The target is a bacterial DUF6883 domain-containing protein.

Target sequence: MKLPHADRLEIPKAKVVEYLLSSTHRAGRGKAGFFSAFGFQVSSWEALADALRQQARDNAVTLSEDTPFGTRYVIEGPLAASNGRQLQVRTVWFIDEGGQVPRFVTAYPLKRRMP

Starting nanobody, numbered sequentially along the chain: EVQLVESGGGLVQPGGSLRLSCAASGRTFSSLVLAWFRQAPGQEREFVAGIMRSGSNILYADSVRGRFTNSRDNSKNTLYLQMNSLRAEDTAVYYCAAVEAGKIIYWDNPKSFDYWGQGTLVTVSS

Computed backbone of the complex, before any changes:
């Protein structure tokens, strides 16, 4: 099952530049290290935004959480880096109640437990 | 307490269409998150389609996307599944399922849903 309205994904520039790729953002600096290690840079932030959109389109919704204000959708799966490598990430999207535009909330690296 | 009753199942040839209905009673229908599941003989129940409270946010299993349309009419307390381009592998008992808003839903897990209908049989056979 795929995210509803996956053709209308909204990712504010500030979420990418000032949070996900910010080496100085207190909540985001660990994420910035992760994404930069796979070649994502602030100067070409659109590449990460496009990769996040593609990750959301290509992977199944893991779970949803319904709230009075809308629904969170959690999507886990590979995100393609520009160097051809695959990153395992969790992306979180929110659709306002009655709305049709998934808004980007956050992304997390997924840690694989090796058997 | 929610009661769900499916209807509209039957025998159809490959390439045909059917429309399933699920009538709900007992609680405010508009507070429910709804889904269709199906179960073929000897198989586990599998997710078909889900729909959020307003009807604007719809999830589909990949096997039915583009062929099935899930919708709801909150004024009639009814959930619908329009099934087009039916195939033999669509043969199953189809179930309506519901859960109250405000819960975490794993769409591929039937245990996320608290209320179930009795099912309606769809047979696709040449």
């Amino acid at each position: 099952m795929k995210l509803p309205h996956a053709d209308r994904l909204e990712i504010p520039k500030a979420k990418v530049v000032e949070y996900l790729l910010s080496s100085t953002h207190r909540a985001g600096r660990g994420k910035a290290g992760f994404f930069s290690a796979f070649g994502f840079q602030v100067s070409s932030w659109e590449a990460l935004a496009d990769a996040l959109r593609q990750q959301a389109r290509d992977n199944a919704v893991t779970l949803s959480e319904d709230t009075p204000f809308g629904t969170r959708y959690v999507i886990e799966g590979p995100l393609a880096a520009s160097n051809g490598r695959q990153l395992q990430v969790r992306t979180v999207w929110f659709i306002d109640e009655g709305g049709q535009v998934p808004r980007f909330v956050t992304a997390y690296p997924l840690k694989r437990r090796m058997p | 307490e929610v009661q769900l009753v499916e209807s509209g199942g039957g025998l159809v040839q490959p390439g045909g269409s059917l429309r399933l209905s699920c009538a709900a009673s007992g609680r405010t229908f508009s507070s429910l998150v709804l889904a269709w599941f199906r179960q073929a003989p000897g198989q586990e129940r599998e997710f078909v389609a889900g729909i959020m409270r307003s009807g604007s946010n719809i999830l589909y299993a990949d096997s039915v996307r583009g062929r099935f349309t899930n919708s709801r009419d909150n004024s009639k307390n009814t959930l619908y599944l329009q099934m087009n381009s039916l195939r033999a592998e669509d043969t199953a008992v189809y179930y309506c399922a519901a859960v109250e808003a405000g819960k975490i839903i794993y769409w591929d897990n039937p245990k996320s849903f608290d209320y179930w209908g009795q099912g309606t049989l769809v047979t696709v056979s040449s």

All structures and binding outcomes here come from computational prediction, not from measurement.

The I58L/I105H variant greatly reduces predicted binding relative to the starting design. Before the change, binder Ile58 in CDR2 only grazes target Pro4, while Ile105 in CDR3 forms a backbone-to-backbone hydrogen bond with target Ser64. The variant has no reliable modelled placement, and the two replacements cannot be separated.

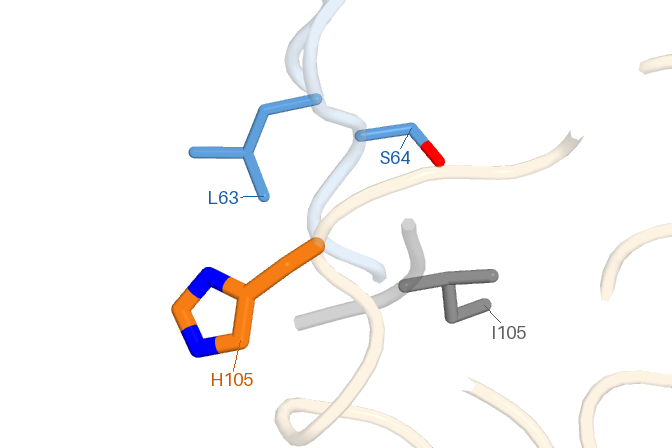
I105H near target Leu63 and Ser64, with the old side chain gray, the new one orange and target residues blue. Only one of the repeated predictions is pictured each time, with dashes for its possible hydrogen bonds; a bond that most other predictions lack is treated as absent in the text.

Once A101S is made, the predicted interaction is strengthened, and this becomes the best design so far. In CDR3, both alanine and serine make only marginal contact with target Asp66. A small hydroxyl group may suit this acidic neighbor, although no new contact explains the gain.

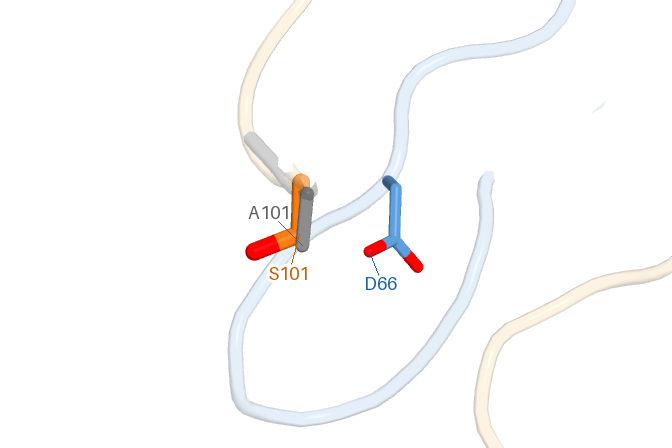
A101S near target Asp66.

Introducing R53N/Y106F gives much looser predicted binding. Binder Arg53 in CDR2 forms salt bridges with target Asp66 and Glu97 and a hydrogen bond to the Thr67 backbone, while Tyr106 in CDR3 rests against target Leu63. The variant cannot be positioned with confidence. Losing arginine's charge is a plausible cause, though Tyr106 also loses its hydroxyl.

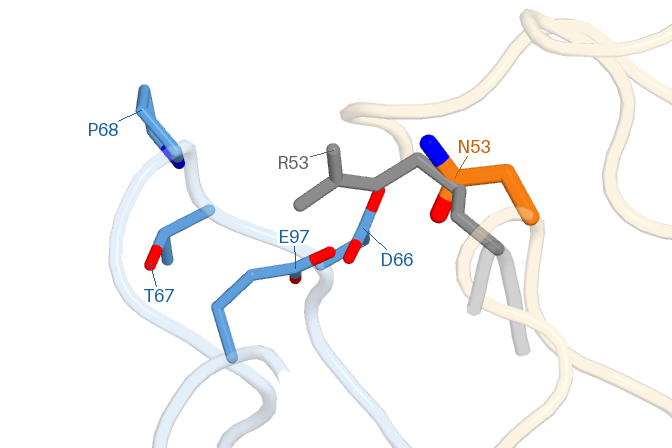
R53N near target Asp66, Thr67 and Glu97.

R53K reduces predicted binding relative to the best design so far. Lysine keeps the salt bridge to target Asp66 but loses Glu97 and Thr67, and binder Val33 loses its contact with Asp66. Positive charge alone appears insufficient, probably because arginine's broad guanidinium group can engage several partners at once.

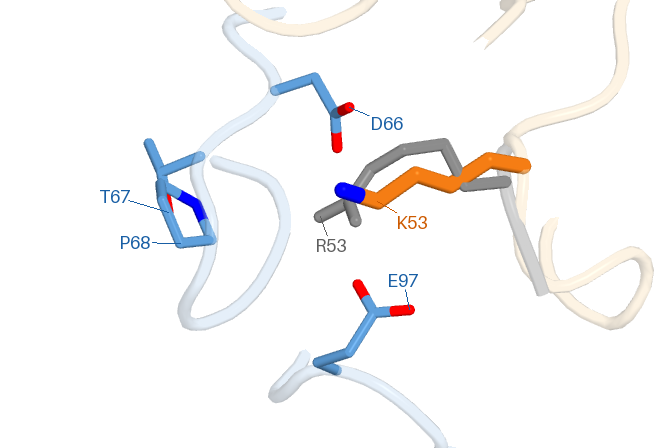
R53K near target Asp66, Thr67 and Glu97.

With I104P, the predicted interaction is severely undermined. Binder Ile104 in CDR3 lies against target Leu63 and Glu65, whereas proline only brushes Leu63 and Ser64. Binder Asn57 also loses contact with target Pro4. Proline probably covers too little of this strand and may distort the binder backbone that pairs with it.

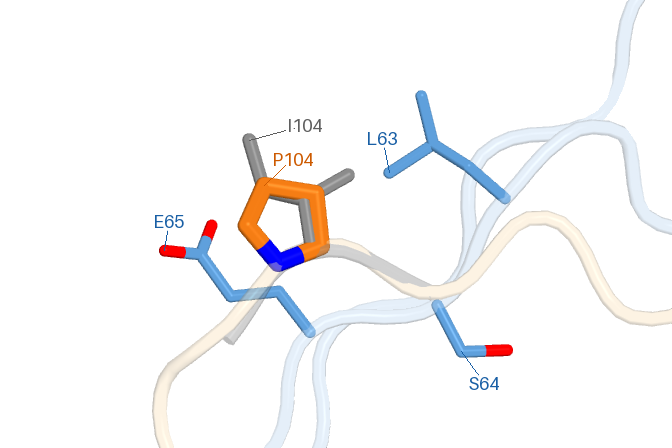
I104P near target Leu63, Ser64 and Glu65.

I104Y gives looser predicted binding. Tyrosine still meets target Leu63 and Glu65, so the contacts do not explain the loss. The site may fit a branched aliphatic side chain better than a large ring.

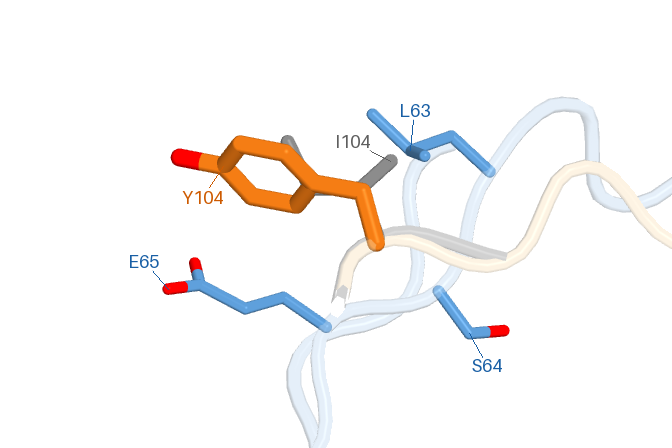
I104Y near target Leu63, Ser64 and Glu65.

The W107F/D108Q variant sharply reduces predicted binding. Binder Trp107 in CDR3 contacts target Met1 and Ser64 and hydrogen-bonds to the latter. Phenylalanine, which lacks the indole NH, keeps only Met1. Gln108 engages Met1 more fully than aspartate did and binder Met52 gains target Tyr73, but binder Asn57 loses target Pro4. The lost Ser64 bond may contribute, although neither replacement is isolated.

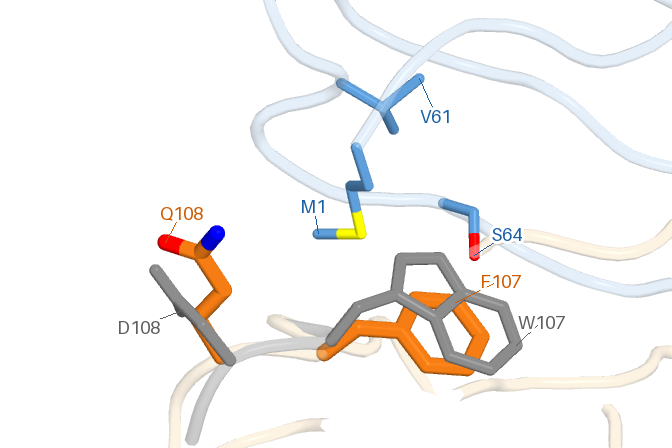
W107F/D108Q near target Met1, Val61 and Ser64.

Once I105L is made, the predicted interaction is weakened. The backbone hydrogen bond to target Ser64 persists, leaving no contact change to account for the result. Isoleucine's β-branching may better support the extended conformation used in strand pairing.

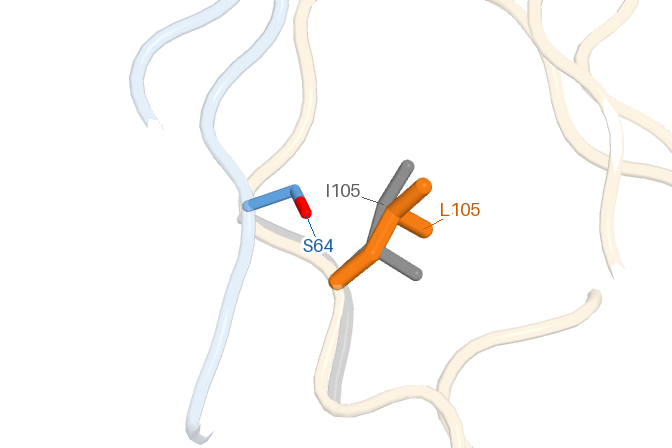
I105L near target Ser64.

Introducing V33I/Y106R leaves predicted binding steady, and the variant is not carried forward. Binder Ile33 in CDR1 keeps valine's contact with target Asp66, and Arg106 keeps tyrosine's with target Leu63. Binder Asp62 gains a salt bridge to target Lys2, while the backbone of binder Gly102 bonds to the Asp66 side chain instead of its backbone. Both replacements seem tolerated, though their effects could offset each other.

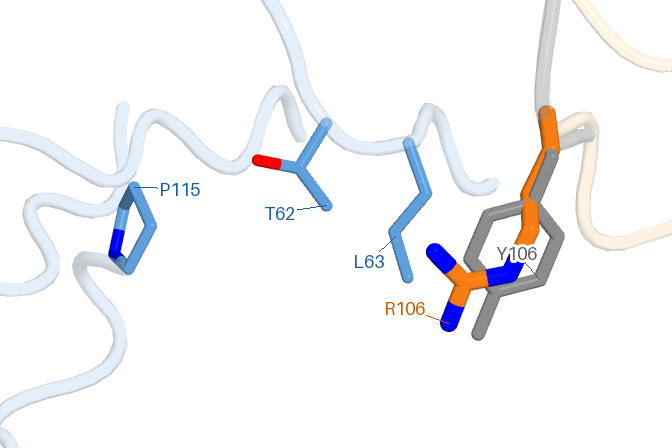
Y106R near target Thr62 and Leu63.

K103E greatly reduces predicted binding. At this CDR3 position, lysine and glutamate alike only skim target Ser64, Glu65 and Asp66, and the one contact lost is between binder Asn57 and target Pro4. Direct contacts explain little, but reversing the charge near two acidic target residues probably introduces repulsion.

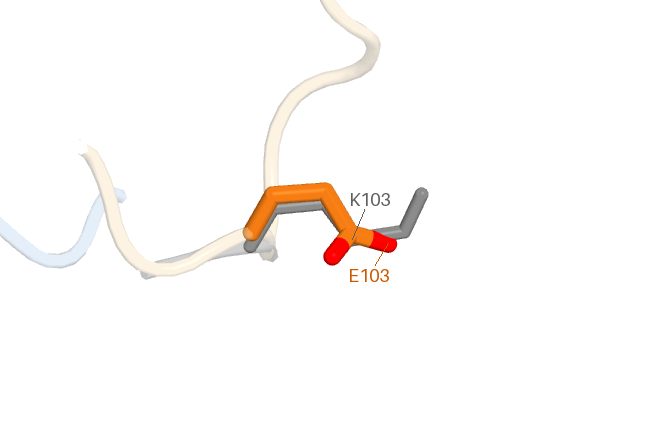
K103E, with no target residue close enough to be drawn.

With M52G/I105L, the predicted interaction is severely undermined. Binder Met52 in CDR2 normally lies against target Asp66 and Thr71, and Ile105 pairs with target Ser64, but the variant yields no dependable binding arrangement. I105L alone causes a smaller loss, which suggests that removing the methionine side chain adds to the damage.

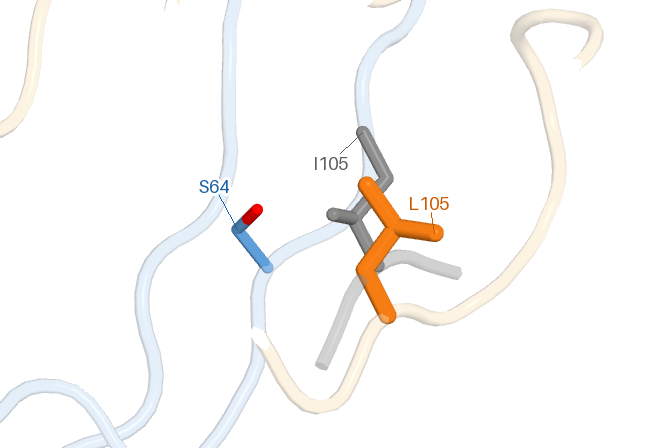
I105L near target Ser64.

V33I/N57Q gives tighter predicted binding and becomes the best design so far. Binder Ile33 retains the contact with target Asp66. In CDR2, Gln57 stays against target Pro4 and Ile95 but exchanges asparagine's hydrogen bonds to His5 and the Gly99 backbone for bonds to Thr71, Tyr73 and the Asp96 backbone. Binder Lys103 takes over backbone pairing with Asp66 from Gly102, which now bonds to that residue's side chain. Glutamine's longer reach is a plausible contributor, but neither replacement is tested alone.

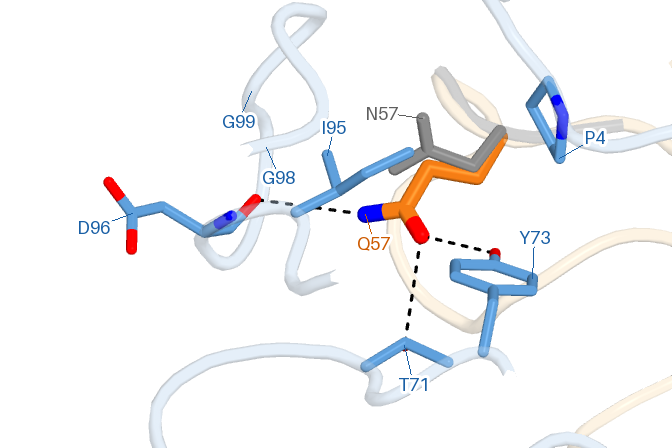
N57Q near target Pro4, Thr71, Tyr73, Ile95 and Asp96.

The S56A/G102P variant improves predicted binding and is carried forward as the best design so far. In CDR2, Ala56 keeps the backbone bond to target His5 and the contact with Gly98, but loses serine's bond to the Gly99 backbone. Binder Gln57 now bonds there in place of Asp96. Pro102, lacking a backbone NH, gives up glycine's bond to target Asp66 and only grazes Asp66 and Thr67, while binder Ser101 gains a hydrogen bond to Asp66. Proline may stiffen CDR3 favorably, although the gain belongs to the pair.

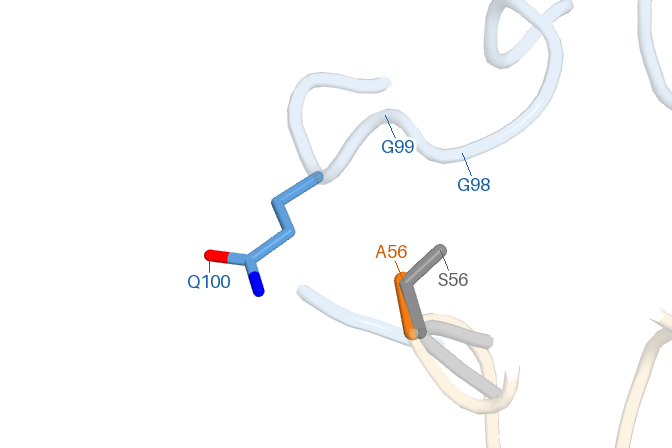
S56A near target Gly98, Gly99 and Gln100.

Once P102Q/W107R is made, the predicted interaction is greatly weakened, and no credible complex emerges. The variant removes both binder Pro102, at the edge of target Asp66 and Thr67, and the Trp107 ring that spans target Met1 and Ser64. Either added loop flexibility or lost aromatic packing could be responsible.

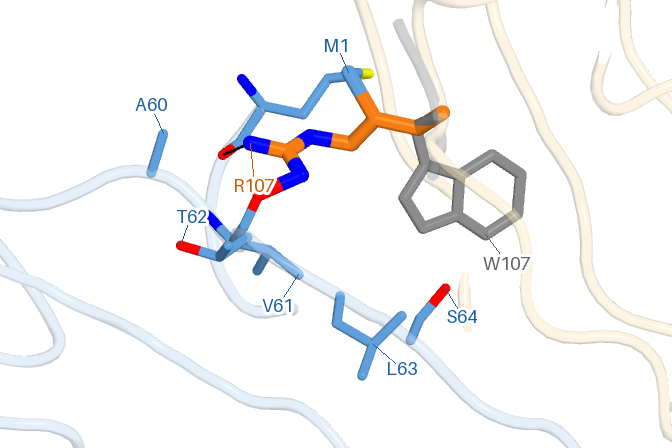
W107R near target Met1, Val61 and Ser64.

Introducing Q57L gives much looser predicted binding. Binder Gln57 contacts target Pro4, Tyr73 and Ile95 and hydrogen-bonds to Tyr73 and the Gly99 backbone. Leucine retains only Ile95, and binder Ala56 loses target Gly98. Despite its hydrophobic neighbors, this position appears to need a polar tip.

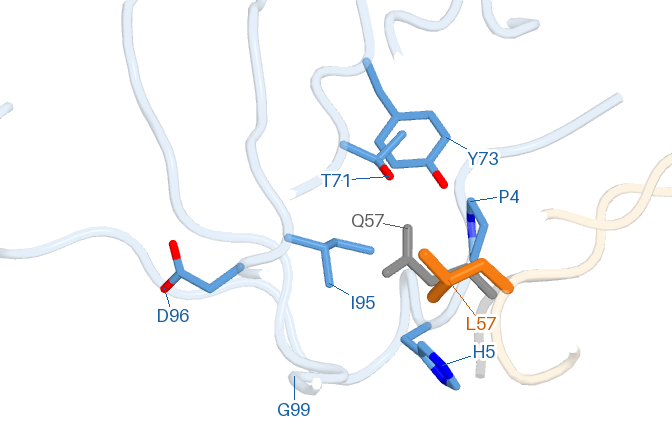
Q57L near target Pro4, Tyr73, Ile95 and Gly99.

M52T sharply reduces predicted binding and leaves the nanobody's placement uncertain. Threonine is probably too short to fill the space that binder Met52 occupies against target Asp66 and Thr71, consistent with the earlier glycine-containing variant.

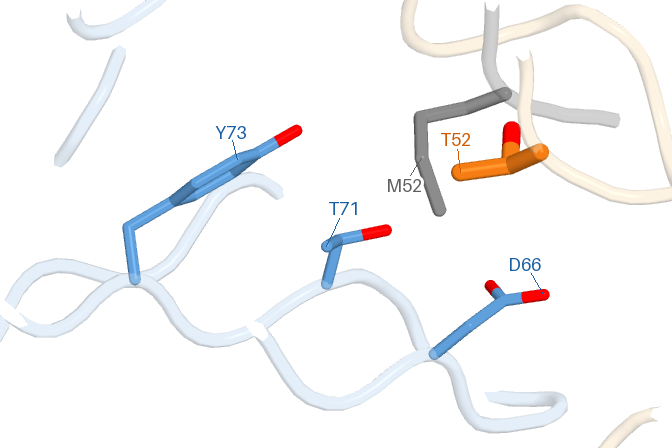
M52T near target Asp66, Thr71 and Tyr73.

With R53S/S54T, the predicted interaction is severely undermined, and the complex cannot be modelled reliably. Serine cannot reproduce the salt bridges from binder Arg53 to target Asp66 and Glu97, whereas binder Ser54 had only slight contact with Glu97 and Gly98. Arginine loss is the likelier cause, in line with R53K, though S54T may contribute.

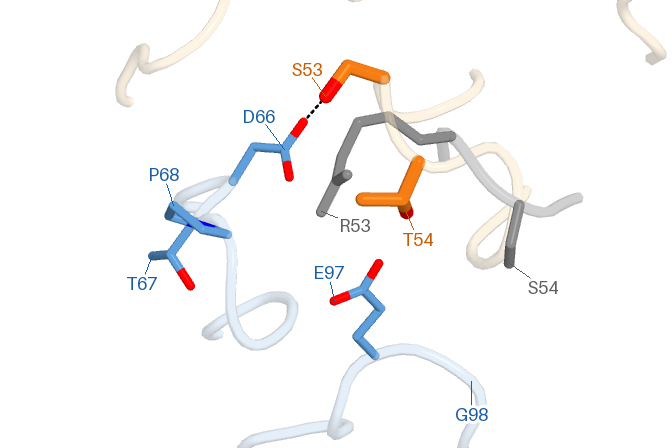
R53S/S54T near target Asp66, Thr67, Glu97 and Gly98.

S101L gives much looser predicted binding. Leucine cannot form serine's hydrogen bond to target Asp66 and makes only glancing contact, while binder Gln57 loses its bond to the target Gly99 backbone. With serine also outperforming alanine, this position appears to suit a small polar residue.

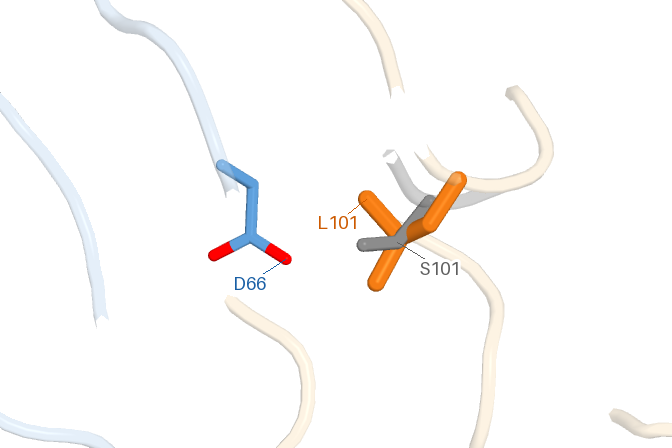
S101L near target Asp66.

The best design overall carries V33I/S56A/N57Q/A101S/G102P. It has a confidently modelled interface and is predicted to bind far better than the starting nanobody.

Final sequence: EVQLVESGGGLVQPGGSLRLSCAASGRTFSSLILAWFRQAPGQEREFVAGIMRSGAQILYADSVRGRFTNSRDNSKNTLYLQMNSLRAEDTAVYYCAAVESPKIIYWDNPKSFDYWGQGTLVTVSS

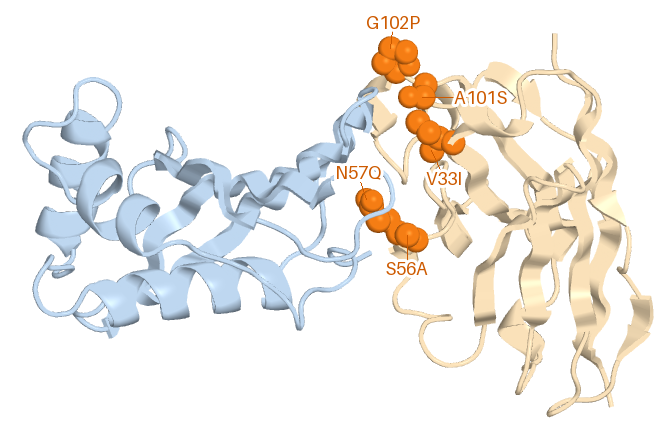
The final complex, with the target pale blue, the binder pale orange and side chains that differ from the start shown as orange spheres.

Around target Asp66 and Glu97, the predictions favor arginine at binder position 53 to bridge both acids, a long methionine at 52 and a small hydrogen-bonding serine at 101. Along the target strand from Leu63 to Asp66, they favor backbone pairing through binder Lys103 and Ile105, isoleucine at 104 against Leu63 and Glu65, and tryptophan at 107 spanning Met1 and Ser64. The patch formed by target Pro4, Tyr73 and Ile95 suits glutamine at binder position 57, which combines packing with hydrogen bonding. Binder Phe47 and Leu59 add hydrophobic contact with target Met1 but are never varied, and Ile33, Ala56 and Pro102 are supported only as parts of paired replacements.

The predictions disfavor shortening binder residue 52, replacing Arg53 even with lysine, and putting leucine at 57 or 101. They also disfavor negative charge at 103, proline or tyrosine at 104 and leucine at 105, and both paired variants that remove Trp107 fare poorly.